# Reading a minibinder interface, mutation by mutation

The target is a DUF1667 domain-containing protein: METRQLICIGCPMGCPLTVELEGGAVIRVTGNTCPRGDAYGRKEVTDPTRIVTTTVRVRGGVLPAVSCKTRSDVPKGRIFDVVRALKDLEVPAPVAIGQVLLEDAAGTGVAVVATKNVAAQP

The starting binder has 64 residues: ESDEFEEIFEEILSDLVKLMLAKGGSEEDQKKFESMVKQYQSAVKSQDIDGIMDLMDEMNELIL

The two are predicted to dock like this:
């Protein structure tokens, strides 16, 4: 049995939560004073999310690739799917910081944006 | 999946190395990047995607 300690951000109370897991499945959430705390605890330990950082190939640029990030969090279980989808992508230079490179990464509904400028080769 | 996983992340690492070389930086920054490359390669072998993403974030900071 595994336990995780969290602070609920679902309300201004900031309840300290204890989440109990067995085999990766949530058994129990305690410490919450409202249903939002219970739901938050279950989601945070079972469907964690994060920004995905990777590179995309650039055609005709001063650099052969550009660094990029997803615009918002993506489920951690989908990170490889996002990275794989971007591996097949090639964008023409120039690339501007903040430029949307892909509107919907691997069906997540999350756009990928460039984090660096890449100028076109002369 | 294992072969594809390594292939994709090794290619991304190759891109990051090229970006770092183009950026340059202090000797300290370059040594830090080299250390992160070793950690990245270890994370790829163990399929630690969360560790890979953390290292990608750190390496991207040096490349900016």
């Amino acid at each position: 049995m595994e336990t995780r300690q969290l602070i609920c951000i679902g309300c201004p109370m900031g309840c300290p939560l204890t989440v109990e897991l067995e085999g990766g499945a949530v058994i129990r959430v305690t410490g919450n004073t409202c249903p939002r705390g219970d739901a938050y605890g279950r989601k945070e330990v079972t469907d964690p999310t994060r920004i995905v950082t990777t590179t995309v190939r650039v055609r005709g640029g001063v650099l052969p690739a550009v660094s990029c990030k997803t615009r918002s969090d993506v489920p951690k279980g989908r990170i490889f799917d996002v990275v794989r989808a971007l591996k097949d992508l090639e964008v023409p230079a120039p690339v501007a910081i903040g430029q949307v490179l892909l509107e919907d990464a691997a069906g997540t509904g999350v756009a990928v944006v460039a984090t660096k400028n890449v100028a076109a080769q002369p | 999946e294992s072969d594809e996983f390594e292939e994709i992340f090794e290619e991304i690492l190759s891109d990051l190395v090229k970006l770092m070389l183009a950026k340059g930086g202090s000797e300290e920054d370059q040594k830090k990047f080299e250390s992160m490359v070793k950690q990245y390669q270890s994370a790829v072998k163990s399929q630690d995607i969360d560790g890979i993403m953390d290292l990608m974030d750190e390496m991207n900071e040096l490349i900016l």

The site combines a target helix bearing hydrophobic Ile79, Phe80 and Val83, strands carrying Thr53 to Thr55 and Ala65 to Ser67, and loops including Arg50 and Leu63. The binder meets it with helices 1 and 3.

All structures and binding effects here are computed predictions, not measurements. Each mutant is compared with the reference, the best design so far.

## F9I + D15S

Binder Phe9 rests against target Phe80 and Val83, and Asp15 against target Ala65. What do smaller side chains do?

Result: The mutant scores below the starting design. Ile9 has no stable contact and Ser15 only grazes the target, suggesting a cost from lost packing.

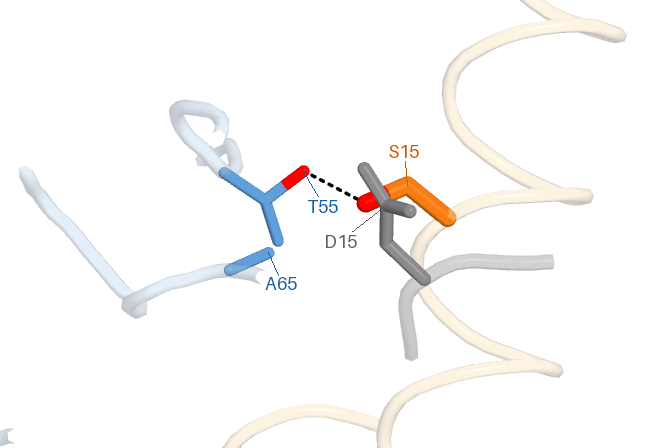
D15S by target Thr55 and Ala65, with the old side chain gray, the new orange and the target blue. Only one of the repeated predictions is pictured each time, with dashes for its possible hydrogen bonds; the text counts only contacts that most of the models share.

## M56A + L64Q

Binder Met56, in helix 3, touches target Thr53 and Thr54, while terminal Leu64 skims target Thr115 and Lys116. How do alanine and glutamine compare?

Result: This pair scores above the start and becomes the reference. Ala56 keeps target Thr53, and Gln64 remains peripheral. Binder Ile12 gains target Thr54, and Leu19 gains target Ser67 and Lys116, so helix 1 may settle differently.

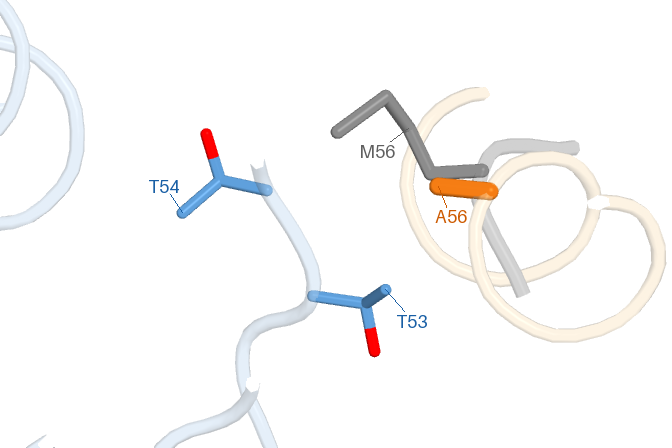
M56A beside target Thr53 and Thr54.

## K18I + M36L

Binder Lys18 now only brushes target Leu63 and Pro64, and Met36, in helix 2, has no lasting target contact. Do branched hydrophobic residues matter here?

Result: It scores about level, and the reference stays. Ile18 meets target Pro64, apparently adding little.

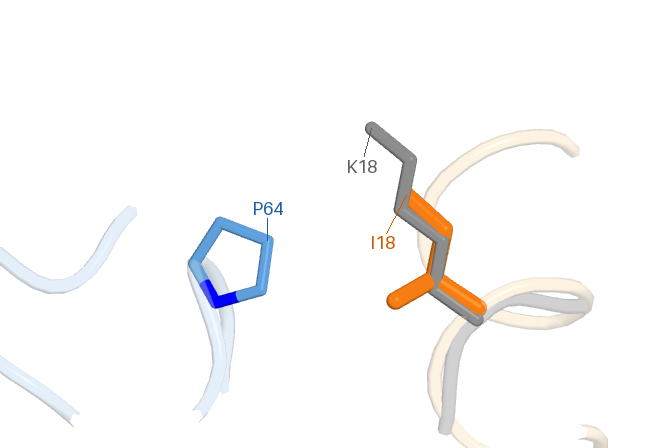
K18I beside target Pro64.

## K18Y + L19K

Next to Lys18 in helix 1, binder Leu19 nestles among target Leu63, Val66, Ser67 and Lys116. What if the lysine moves there, with tyrosine taking its place?

Result: The mutant scores far below the reference. No reliable binding arrangement emerges, perhaps because a charge suits leucine's partly hydrophobic niche poorly.

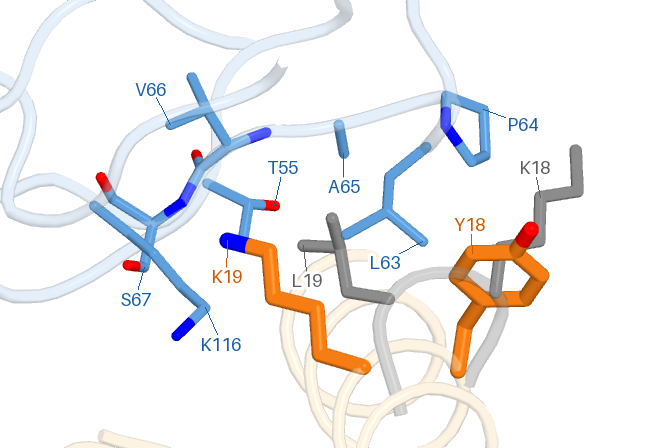
K18Y + L19K with target Leu63, Pro64, Val66 and Lys116.

## E4I + M53W

Binder Glu4 touches target Phe80 and pairs with Arg84, while binder Met53 lies against target Arg50, Val52 and Ile79. How does more hydrophobic bulk fare?

Result: It scores below the reference. Trp53 additionally reaches target Phe80 and Val83, but Ile4 loses contact and binder Ile8 and Phe9 lose packing. Crowding or the missing salt bridge could be responsible.

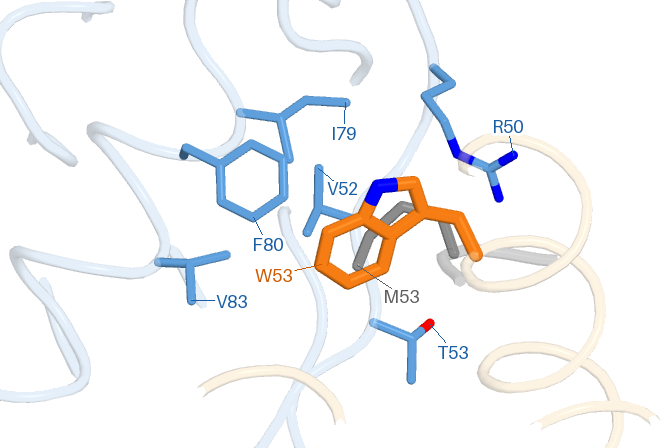
M53W among target Arg50, Val52, Ile79, Phe80 and Val83.

## D15R + L19I

Binder Asp15 hydrogen-bonds to target Thr55, one turn from Leu19's niche. What follows a charge reversal and a leucine isomer?

Result: The two designs score about alike, so the reference stands. Arg15 keeps the hydrogen bond, though near positive target Arg57. Ile19 retains target Leu63, Val66 and Lys116, probably preserving the packing that matters.

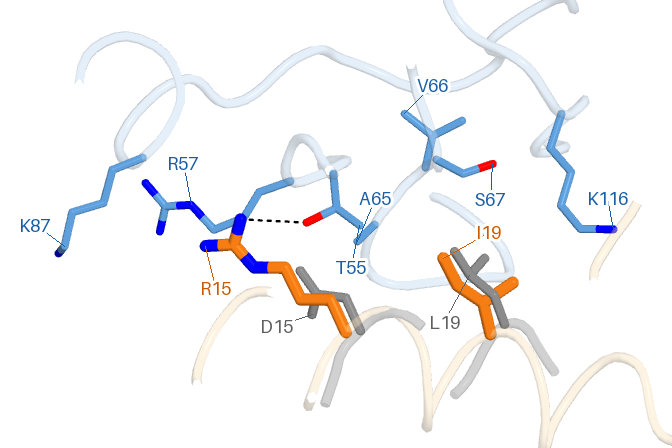
D15R + L19I with target Thr55, Arg57, Val66 and Lys116.

## F9I + M53A

Binder Phe9 and Met53 both reach the target helix, at Phe80 and Ile79 respectively. What happens when both shrink?

Result: The pair scores far below the reference. Ile9 disengages, Ala53 touches only target Arg50, and binder Asp57 loses its salt bridge to that arginine. The hydrophobic patch is probably left underfilled.

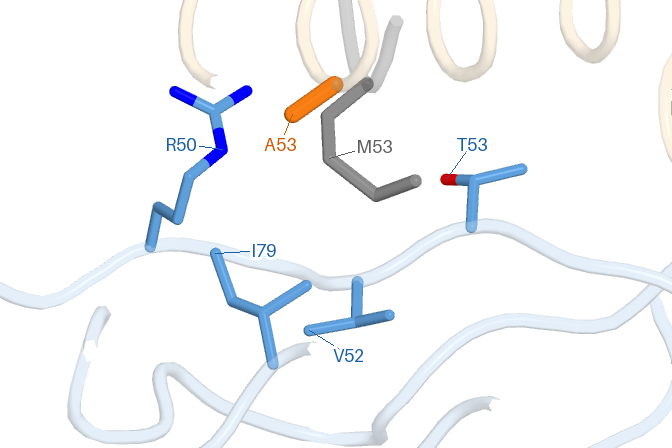
M53A with target Arg50, Val52 and Ile79.

## E4M + I12R

Binder Glu4 pairs with target Arg84, and Ile12 leans on target Thr54. What if helix 1 loses an acid and gains a base?

Result: It scores about even, leaving the reference in place. Met4 only grazes target Phe80. Arg12 hydrogen-bonds to target Thr55 and touches Val83, possibly offsetting repulsion from target Arg57.

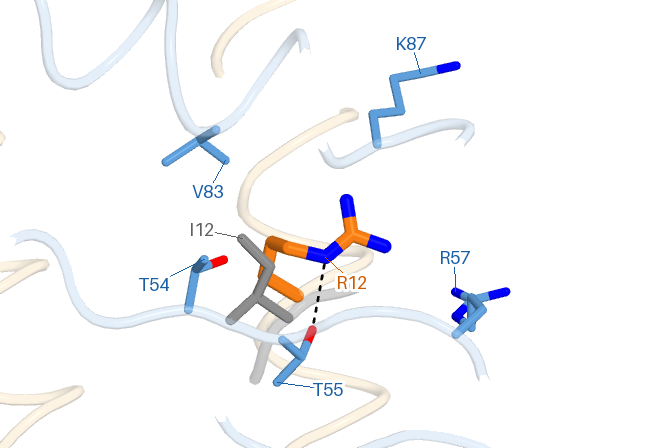
I12R with target Thr54, Thr55, Arg57 and Val83.

## L16V + L19Y

Binder Leu16 contacts target Thr55, and Leu19 sits by target Val66. Can one shrink while the other grows?

Result: This mutant scores far below the reference and cannot be placed with confidence. Tyrosine may be too large for the niche, though the shorter Val16 could contribute.

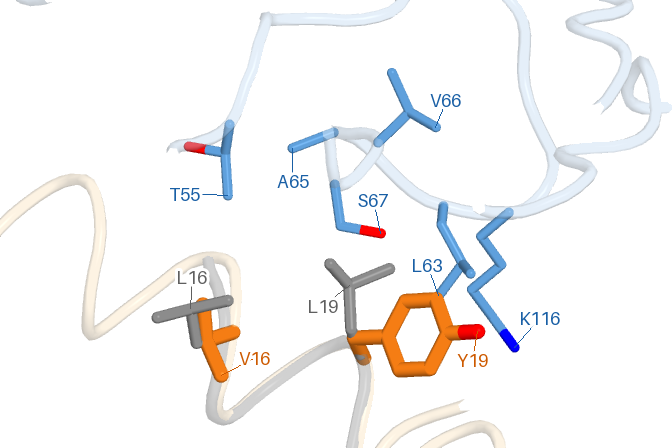
L16V + L19Y overlaid on the reference pose, with target Thr55, Leu63 and Val66.

## F5M + I12T

Binder Phe5 touches target Phe80, and Ile12 target Thr54. How do flexible methionine and polar threonine compare?

Result: The mutant scores on a par with the reference, which stays. Both contacts persist, suggesting neither requires its original side chain.

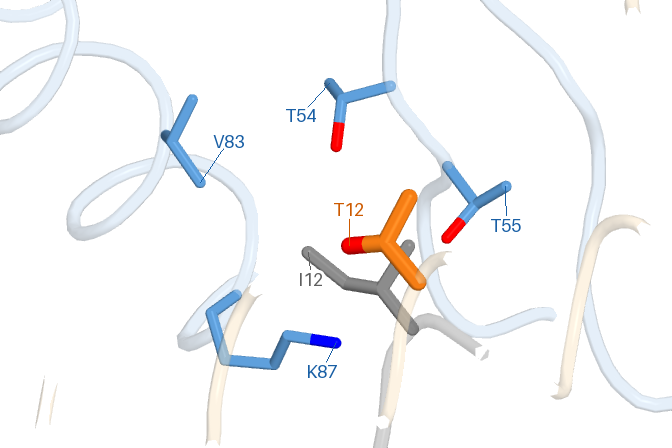
I12T near target Thr54 and Thr55.

## A22W + M53Y

Binder Ala22, in helix 1, meets target Leu63, and Met53 adjoins target Val52 and Ile79. What do aromatic rings do here?

Result: They score far below the reference. Trp22 adds target Val62 and Tyr53 keeps methionine's partners, but binder Ile49 and Asp50 lose packing against target Ile79 and Lys76 respectively. The bulk may displace helix 3.

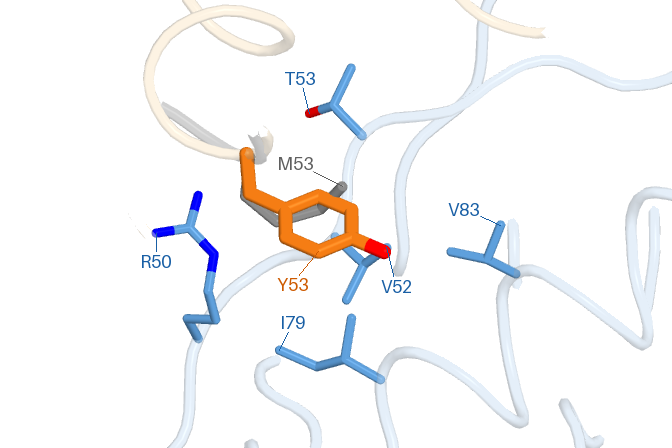
M53Y with target Arg50, Val52 and Ile79.

## L16Q + D50Y

Binder Leu16 rests on target Thr55, and Asp50 forms a salt bridge with target Lys76. What do glutamine and tyrosine bring?

Result: The combination scores below the reference. Tyr50 packs broadly and hydrogen-bonds to target Pro48's backbone, while Gln16 hardly reaches target Thr55. Losing the salt bridges of binder Asp50 and Asp57 may outweigh the gains.

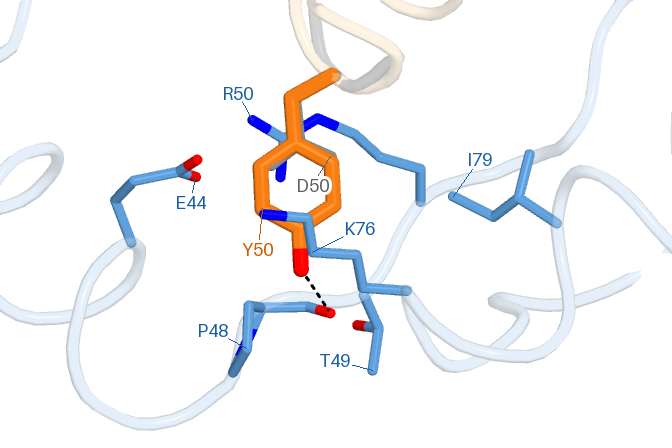
D50Y with target Pro48, Arg50, Lys76 and Ile79, the old binder overlaid on the new pose.

## E11D + I12N

Binder Glu11 lies against target Lys87, and Ile12 against target Thr54. Do a shorter acid and an amide change things?

Result: The mutant scores much like the reference and is not kept. Asp11 forms a salt bridge with target Lys87, and Asn12 hydrogen-bonds to target Thr54, Thr55 and Lys87. These bonds may merely repay the cost of shedding water.

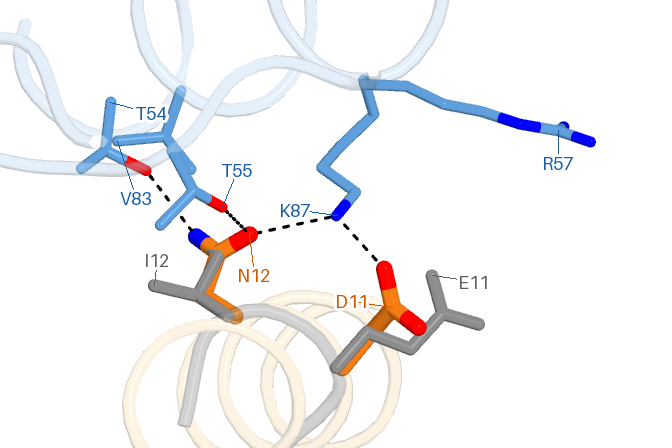
E11D + I12N with target Thr54, Thr55 and Lys87.

## D15Q + L19I

Binder Asp15 contacts target Thr55 and Ala65, near Leu19's niche. How does isoleucine fare alongside a neutral amide?

Result: It scores roughly level, and the reference holds. Gln15 keeps both contacts without the hydrogen bond, which seems dispensable, and Ile19 again occupies most of the niche.

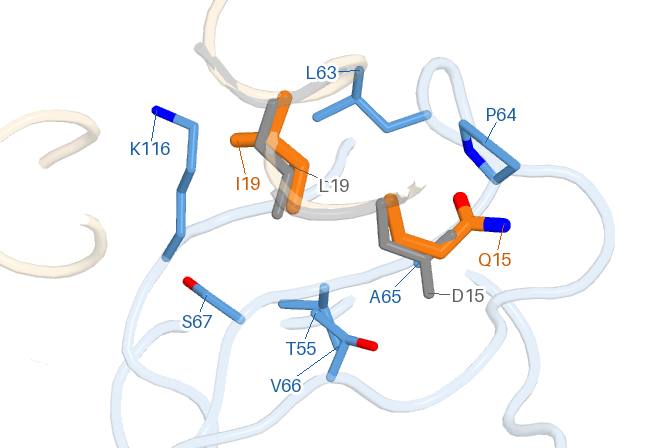
D15Q + L19I with target Thr55, Leu63, Ala65 and Val66.

## L19Y + A56N

Binder Leu19 sits against target Val66 and its neighbors, and Ala56 against target Thr53. What if both become larger and more polar?

Result: The mutant scores far below the reference. Asn56 hydrogen-bonds to target Thr53's backbone, but Tyr19 shifts to target Pro64 and Ala65, and binder Ile12 and Asp15 lose their threonine contacts. The ring plausibly unseats helix 1.

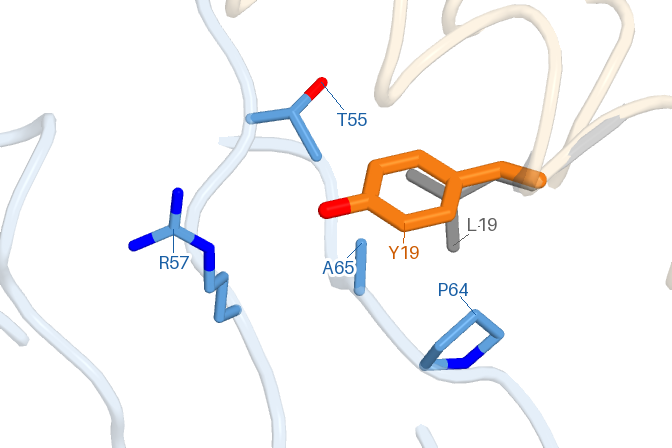
L19Y with target Pro64 and Ala65, the old binder overlaid on the new pose.

## E1S + M53Q

Binder Glu1 has no stable target contact, while Met53 touches target Arg50, Val52 and Ile79. What do serine and glutamine offer?

Result: This mutant scores above the reference and replaces it. Ser1 stays free. Gln53 keeps methionine's packing and hydrogen-bonds to target Thr53's backbone, while its own backbone bonds to target Arg50. Similar size with a polar tip likely helps, although the mutation is never tested alone.

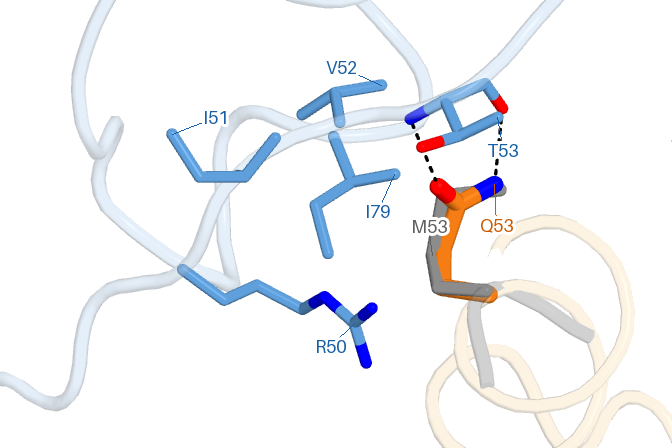
M53Q with target Arg50, Val52, Thr53 and Ile79.

## E1S + M53Q + M56A + L64Q

The best design scores far above the start, with a confidently predicted interface: SSDEFEEIFEEILSDLVKLMLAKGGSEEDQKKFESMVKQYQSAVKSQDIDGIQDLADEMNELIQ

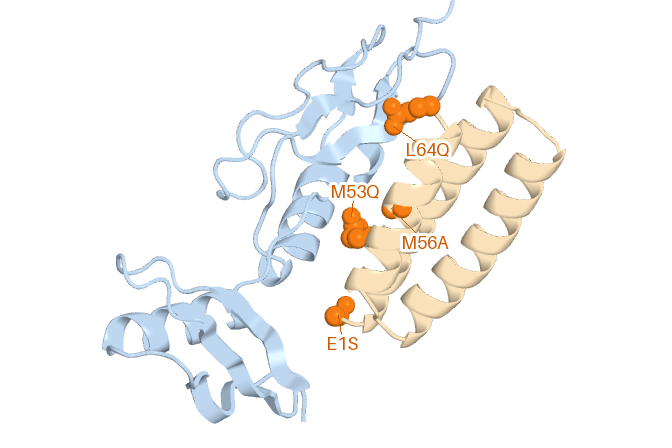
The whole complex, with the target pale blue, the binder pale orange and changed side chains as orange spheres.

## What this target wants

Because mutations come in pairs, preferences at single positions are inferences. On binder helix 1, the predictions favor aromatic Phe9 against target Phe80 and Val83, Leu16 against target Thr55, and leucine or isoleucine at 19 beside target Val66. Binder positions 12 and 15 accept varied chemistry.

On helix 3, they favor a slender residue at 53, especially glutamine, and a small Ala56. In the best model, binder Ile49 covers target Ile79 and Phe80, while acids at binder positions 50, 54 and 57 pair with target Lys76 and Arg50.

The predictions argue against lysine or tyrosine at binder position 19, alanine or aromatic rings at 53, and isoleucine at 9. Extra contacts seem to offer little when they disturb the packing around them.